Researcher: The target is a putative RNase H-like HicB family nuclease from bacteria.

Target sequence: MRKHKFKVILEQDENDGGYTVTVPALPGCITEGDTIQEALENAQEAIRGYLEALQIQGRPLPEKDIQLFYGEVEVSL

Starting minibinder sequence: QSRREYRELLREALRRVLEEMGERFPALREHLRRVAPGGDYIEAAERFVAESPGLMSEYLLDFIRNNATEDDYPAYAFIARLLARQ

The two are predicted to dock like this:
Amino acid sequence: MRKHKFKVILEQDENDGGYTVTVPALPGCITEGDTIQEALENAQEAIRGYLEALQIQGRPLPEKDIQLFYGEVEVSL
Amino acid sequence: QSRREYRELLREALRRVLEEMGERFPALREHLRRVAPGGDYIEAAERFVAESPGLMSEYLLDFIRNNATEDDYPAYAFIARLLARQ
Repeated sequence: MRKHKFKVILEQDENDGGYTVTVPALPGCITEGDTIQEALENAQEAIRGYLEALQIQGRPLPEKDIQLFYGEVEVSL
Repeated sequence: QSRREYRELLREALRRVLEEMGERFPALREHLRRVAPGGDYIEAAERFVAESPGLMSEYLLDFIRNNATEDDYPAYAFIARLLARQ
């Protein structure tokens, strides 16, 4: 059985606590969790459901990783 | 993205998906009539999965085959997660 890796982005919610998770390669695949571990576990389940939906619909699964880059810019006001 | 924003997105996606399913499946339509008018679609999904996981699985499969758009995937992921934990 093949393992599929997906990059995820966790954002900490400083107002309500916990995290949201987005999956750049899977538009609309979003979830949440109270801890980083919970958020990642929920993301795994959400990704599996998303991929199963694509398969049921006969749509192609993503084969390429999305390249992600981090950058910073400084702005003066 | 805040958890509040995620939950609002999820409620809207669940509203669309569950109401469309209810047009095809009377058991879900009746459940929504009892819970969803003025209620929370996240809670409605949770309760229906807890009470009738086999029906929700059947209804989700039917919906995905016939109706899905990318805007619906938050609802699919959520319902799939609920079903996986049954």

Modeller: All structures and binding outcomes here are computer predictions, not measurements.

Researcher: How does the first mutant, with binder edits Arg3 to Tyr and Ile64 to Leu, change binding?

Modeller: It sharply erodes predicted binding. In the parent sequence, Arg3 in helix 1 forms salt bridges with the target's Glu32 and Asp34, while Ile64 in helix 4 rests against the target's Ala53, Ile56 and Gln57. The mutant cannot be placed reliably on the target. Losing the charge may matter, but the edits' effects cannot be separated.

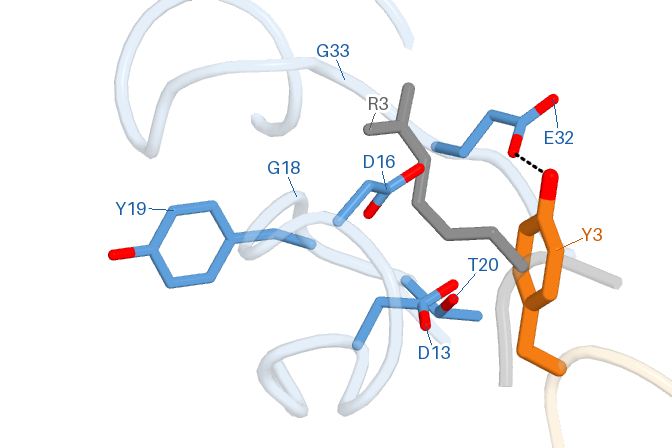
Binder Arg3 to Tyr near target Asp13, Thr20 and Glu32, with the old side chain gray, the new one orange and target residues blue. Each close-up shows one of several predicted models, with close polar atoms joined by dashes; some don't hold up in repeat predictions, and the text doesn't count them.

Researcher: Does Arg3 to Asp, alone, weaken binding?

Modeller: Yes, predicted binding falls steeply, and no dependable bound structure emerges. Aspartate puts a negative charge where arginine pairs with the target's Glu32 and Asp34, probably turning attraction into repulsion.

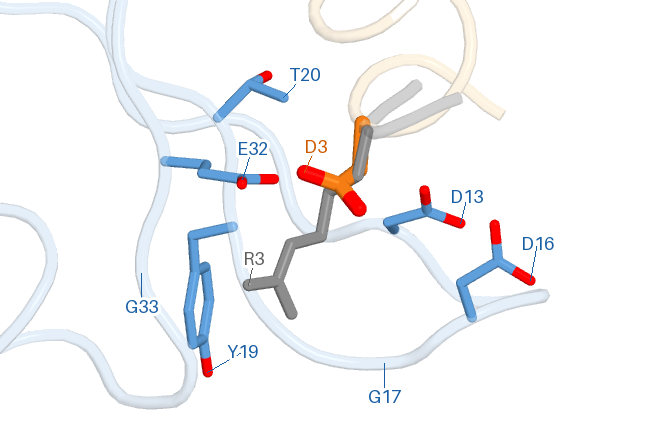
Binder Arg3 to Asp, overlaid on the parent's pose, near target Asp13, Asp16 and Glu32.

Researcher: Is Arg3 to Met with Tyr73 to Trp a downgrade from the parent sequence?

Modeller: Yes, a large predicted downgrade, with the binder's placement uncertain. Methionine is long but cannot form Arg3's salt bridges. Tyr73, in binder helix 5, lies against the target's Tyr50 and Leu54 and hydrogen-bonds to its Gln57 and Arg59. Tryptophan is bulkier and lacks the hydroxyl, so either edit could be responsible.

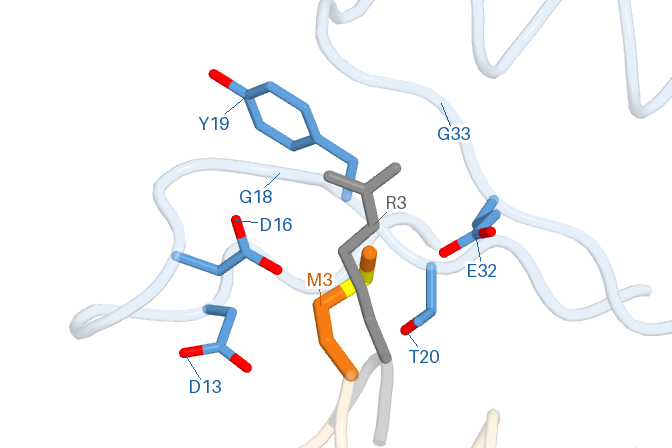
Binder Arg3 to Met near target Asp13, Thr20 and Glu32.

Researcher: What does Arg7 to Gly do to binding?

Modeller: It lowers predicted binding. Arg7, a helical turn from Arg3, makes its own salt bridge with the target's Glu32. Glycine removes that side chain and may also loosen the helix, though the mutant's structure is too uncertain to tell.

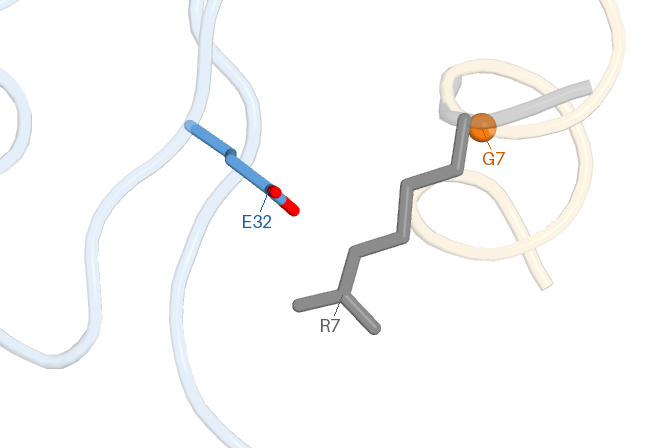
Binder Arg7 to Gly beside target Glu32.

Researcher: Do Arg4 to Met and Arg81 to Val together weaken binding?

Modeller: Yes, greatly, in the prediction. The binder's Arg4 only grazes the target's Asp13 and Asp16, while Arg81 in helix 5 leans on the target's Asn42 and Glu45. The new contacts are unclear, but each edit removes a positive charge near acidic residues, which could explain the loss.

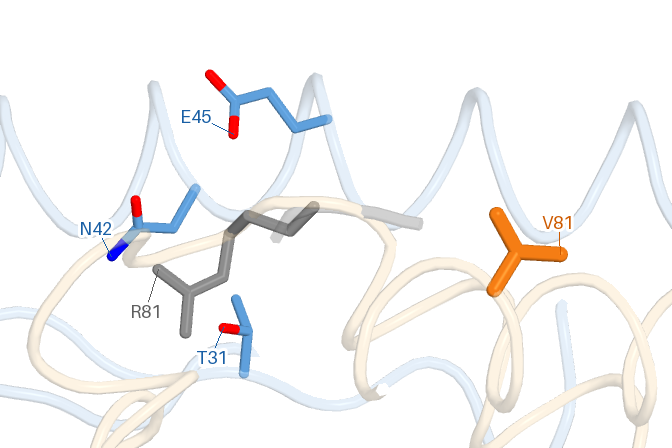
Binder Arg81 to Val, overlaid on the parent's pose, near target Thr31, Asn42 and Glu45.

Researcher: Should Ala68 to Val with Tyr73 to Ser count as a downgrade?

Modeller: Yes, a severe one is predicted, without a trustworthy bound structure. Ala68, in a binder loop, just brushes the target's Gln57. Serine at 73 gives up the ring that covers the target's Tyr50 and Leu54. That is a plausible cause, although a branched valine might also strain the loop.

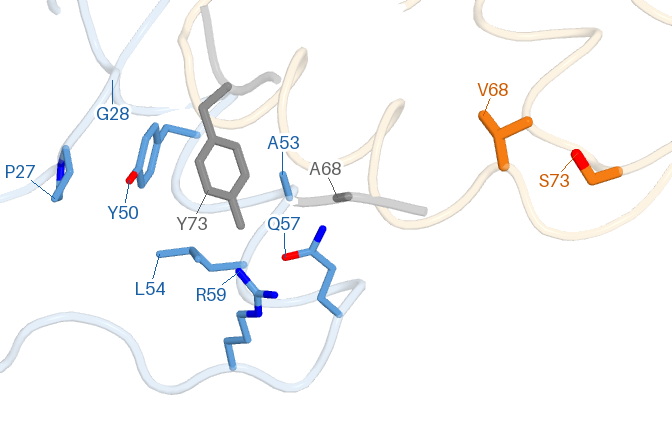
Binder Tyr73 to Ser and Ala68 to Val, overlaid on the parent's pose, near target Tyr50, Leu54, Gln57 and Arg59.

Researcher: How does Tyr6 to Gln affect binding?

Modeller: It cuts predicted binding heavily. Tyr6 in helix 1 lies across Ile30, Thr31 and Glu32 of a target strand. The mutant has no reliable placement; presumably a flexible, polar glutamine cannot replace the broad ring.

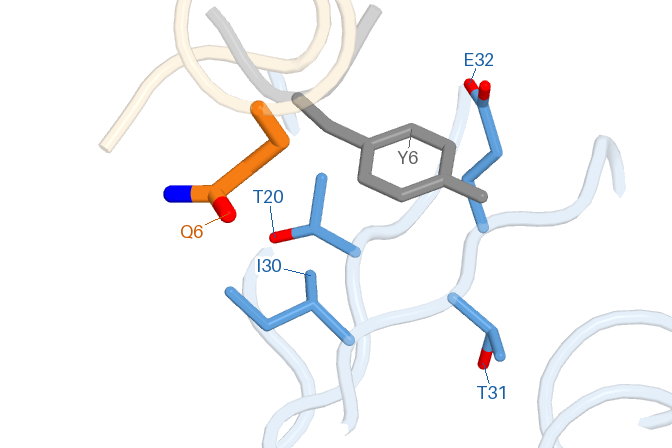
Binder Tyr6 to Gln near target Ile30, Thr31 and Glu32.

Researcher: Does Gln1 to Met weaken binding?

Modeller: No, it strengthens predicted binding. The binder's first residue keeps its backbone hydrogen bonds to the target's Glu11 and Thr20, and now also nestles against Thr20 and Ile30, whose nonpolar surfaces likely suit methionine. Binder Arg4 also gains a salt bridge with target Asp16. This mutant becomes the parent sequence.

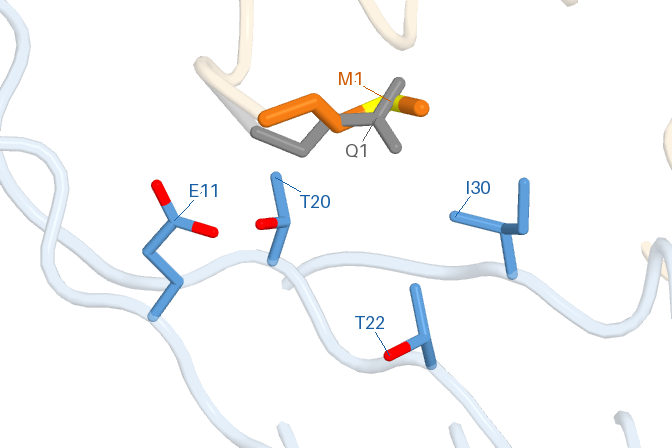
Binder Gln1 to Met near target Glu11, Thr20 and Ile30.

Researcher: Is Arg3 to Leu a step down from this parent sequence?

Modeller: Yes, a predicted step down. Leucine keeps the backbone hydrogen bond to target Asp13 and much of the packing, including against target Thr20 and Glu32. It loses the salt bridges to the target's Glu32 and Asp34 and the hydrogen bond to its Gly17 backbone, and binder Arg4's bridge goes too. A new hydrogen bond from binder Arg81 to the backbone of target Glu32 apparently cannot compensate.

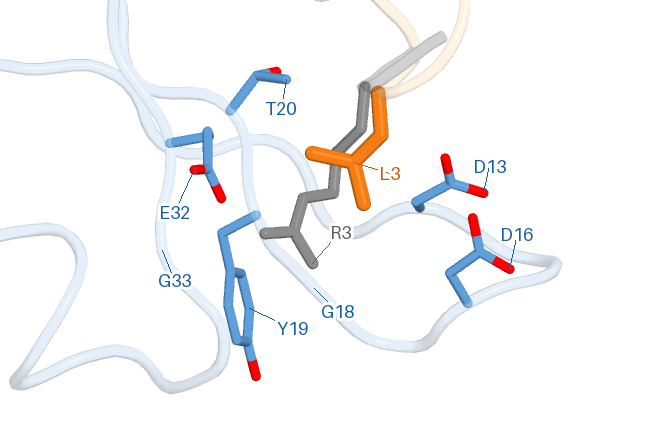
Binder Arg3 to Leu near target Asp13, Thr20 and Glu32.

Researcher: Briefly, how does Arg3 to His change binding?

Modeller: It erodes computed binding badly. Histidine hydrogen-bonds to the backbone of target Tyr19, but the salt bridges of binder Arg3 and Arg4 vanish. Shorter than arginine and mostly neutral, it also loses the packing against target Glu32 that leucine retains, which may explain the larger drop.

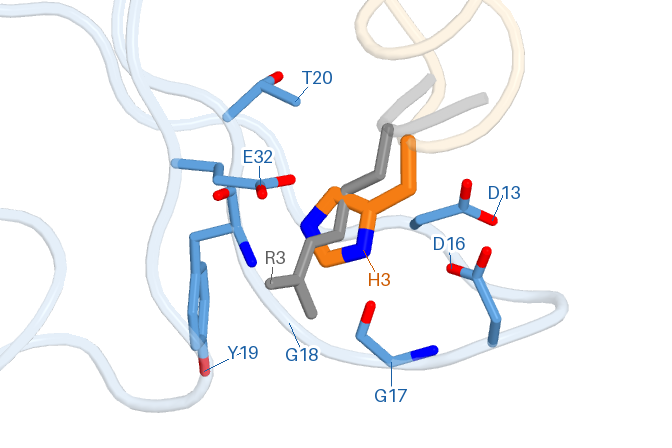
Binder Arg3 to His near target Asp13, Tyr19 and Glu32.

Researcher: Is binding weaker with Arg3 to Glu?

Modeller: Yes, it is predicted to be far weaker, and the bound arrangement is uncertain. Like aspartate, glutamate would bring a negative charge toward the target's Glu32 and Asp34, and its extra length seems no remedy.

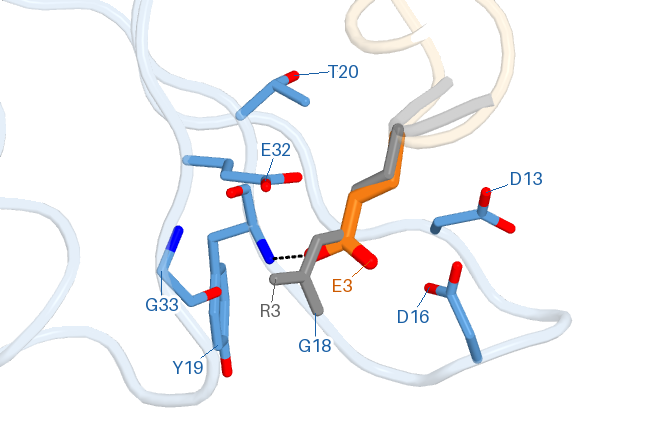
Binder Arg3 to Glu near target Asp13, Asp16 and Glu32.

Researcher: Would Arg7 to Asn be a downgrade?

Modeller: Yes, a downgrade in modelled binding. The salt bridge with target Glu32 disappears, and asparagine finds no lasting contact. Binder Arg3 also loses its packing against target Tyr19, and Arg4 its bridge to target Asp16. Together with the glycine mutant, this suggests position 7 needs reach and positive charge.

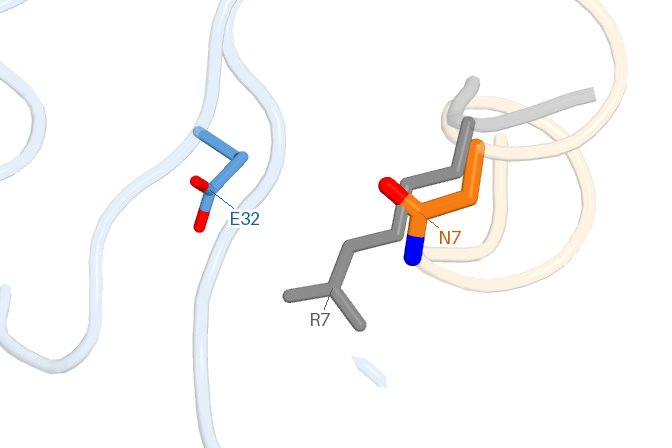
Binder Arg7 to Asn beside target Glu32.

Researcher: What do Ala68 to Gly and Tyr76 to Ile do together?

Modeller: They boost predicted binding, and both enter the parent sequence. Gly68 makes a backbone hydrogen bond to target Gln57, which alanine only brushes, perhaps because glycine lets the loop adjust. In helix 5, Tyr76 skims the target's Ala53 and Gln57, and isoleucine skims just Ala53. Binder Arg65 loses its contact with target Ile56. Neither edit can be credited alone.

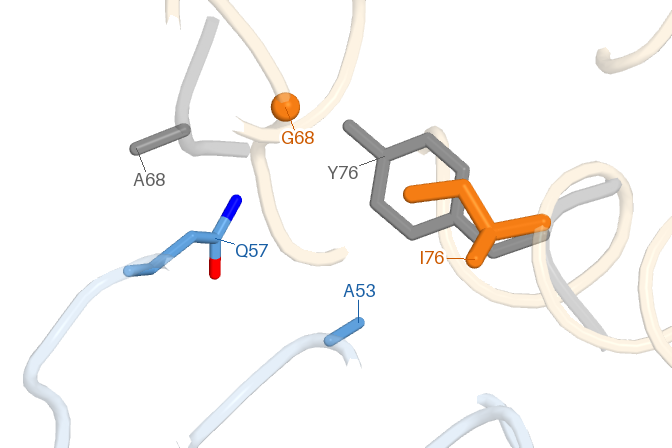
Binder Ala68 to Gly and Tyr76 to Ile near target Ala53 and Gln57.

Researcher: Does Arg85 to Met weaken binding?

Modeller: No, predicted binding looks about the same, and the parent sequence stays. Arg85 in helix 5 has a hydrogen bond to target Asn42 and a salt bridge with target Glu45. Methionine holds no steady contact, and binder Arg81 loses a hydrogen bond to target Thr31. The contacts do not explain why this costs so little.

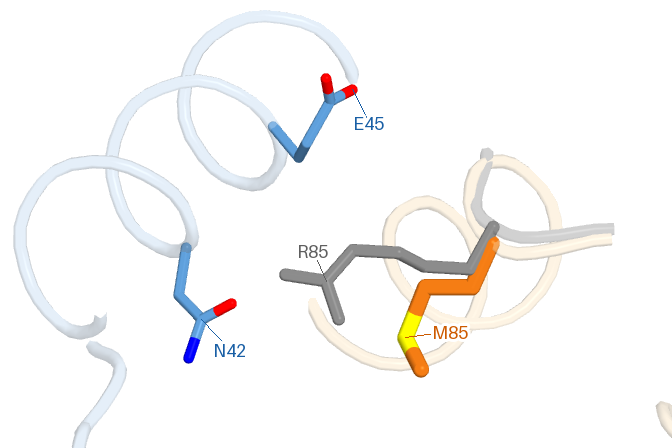
Binder Arg85 to Met near target Asn42 and Glu45.

Researcher: Should we consider Met1 to Val a downgrade?

Modeller: Yes, it is predicted to be one. The backbone hydrogen bonds to target Glu11 and Thr20 survive, but the packing against target Ile30 goes, as does binder Arg81's bond to target Thr31. Valine is nonpolar but seemingly too short, while the original glutamine is long but polar.

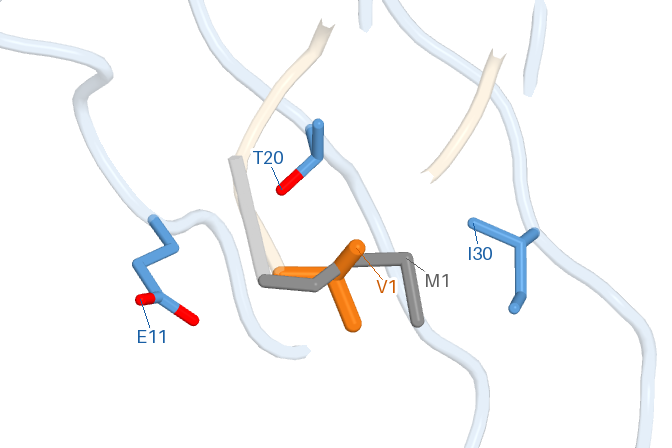
Binder Met1 to Val near target Glu11, Thr20 and Ile30.

Researcher: How does binding respond to Arg3 to Asn with Arg81 to Tyr?

Modeller: It is predicted to drop sharply, leaving no credible bound structure. Asparagine cannot make Arg3's salt bridges, and tyrosine puts a rigid ring where Arg81 meets the target's Thr31, Asn42 and Glu45. The other edits at position 3 make asparagine a likely contributor, but tyrosine's share is unknown.

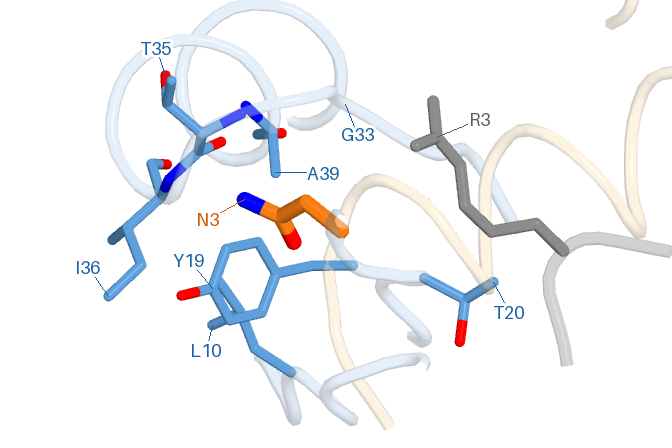
Binder Arg3 to Asn, overlaid on the parent's pose, near target Tyr19, Thr20 and Gly33.

Researcher: Does Ala77 to Val weaken binding?

Modeller: No, it strengthens computed binding, and the edit joins the parent sequence. Alanine in helix 5 touches target Ala46, whereas valine also reaches target Tyr50, probably filling spare nonpolar space. Nearby, binder Glu70 and Tyr73 gain contact with target Pro27 and Gly28 respectively, and binder Arg81 gains a salt bridge with target Glu45.

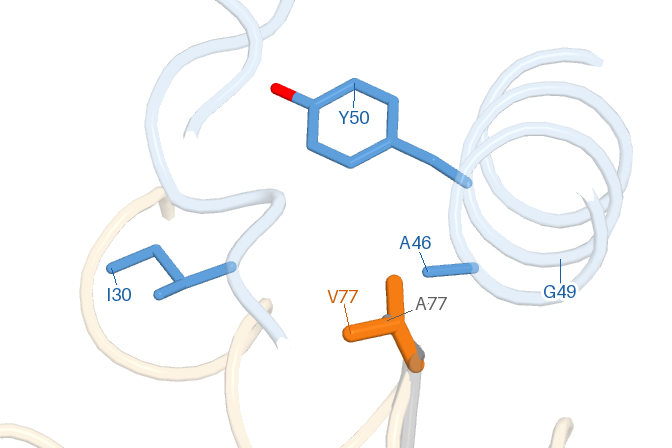
Binder Ala77 to Val near target Ala46 and Tyr50.

Researcher: Is Glu12 to Arg a downgrade from the parent sequence?

Modeller: No, the prediction is essentially a lateral move, and the edit is not kept. Neither side chain at this helix 1 position stays in contact with the target, which is probably why reversing the charge matters little.

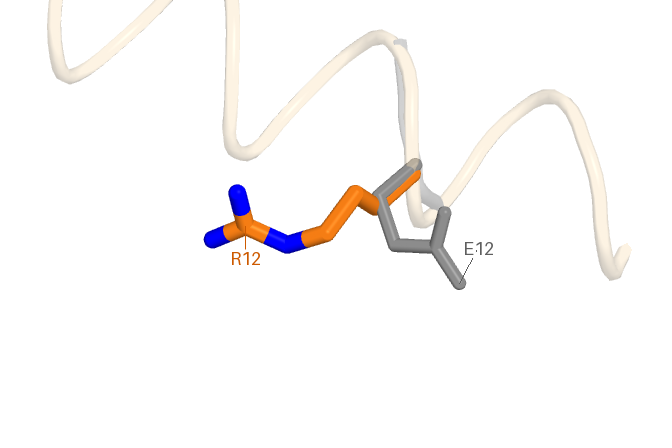
Binder Glu12 to Arg, with no target residue close enough to be drawn.

Researcher: Which design is best overall?

Modeller: The one carrying Gln1 to Met, Ala68 to Gly, Tyr76 to Ile and Ala77 to Val. It is predicted to bind far better than the start, with a confidently modelled interface.

Final sequence: MSRREYRELLREALRRVLEEMGERFPALREHLRRVAPGGDYIEAAERFVAESPGLMSEYLLDFIRNNGTEDDYPAIVFIARLLARQ

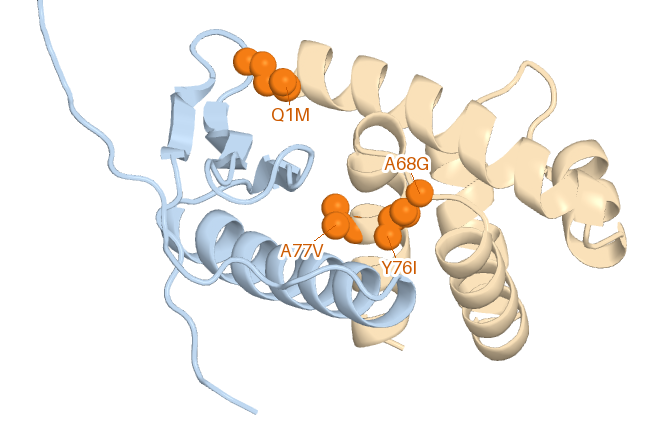
The whole final complex, with the target pale blue, the binder pale orange and side chains that differ from the start as orange spheres.

Researcher: What does this target want from a binder?

Modeller: Along the target's strands, the predictions favor long, positive side chains facing acidic residues: binder Arg3 against target Glu32 and Asp34, and Arg7 against Glu32. Beside them, they favor the ring of binder Tyr6 and a long, nonpolar Met1 reaching target Ile30.

Against the target's helical surface, they favor a compact, nonpolar Val77 by target Ala46 and Tyr50, and Gly68 paired with Ile76. The binder's Ile64, Tyr73 and Arg81 supply nonpolar, aromatic and charged contacts there and look worth keeping, though each is only changed alongside another edit. Positions 12 and 85 tolerate the edits tried.

The predictions argue against acidic or neutral replacements for Arg3, short side chains at positions 1 and 7, and trading the ring at position 6 for glutamine.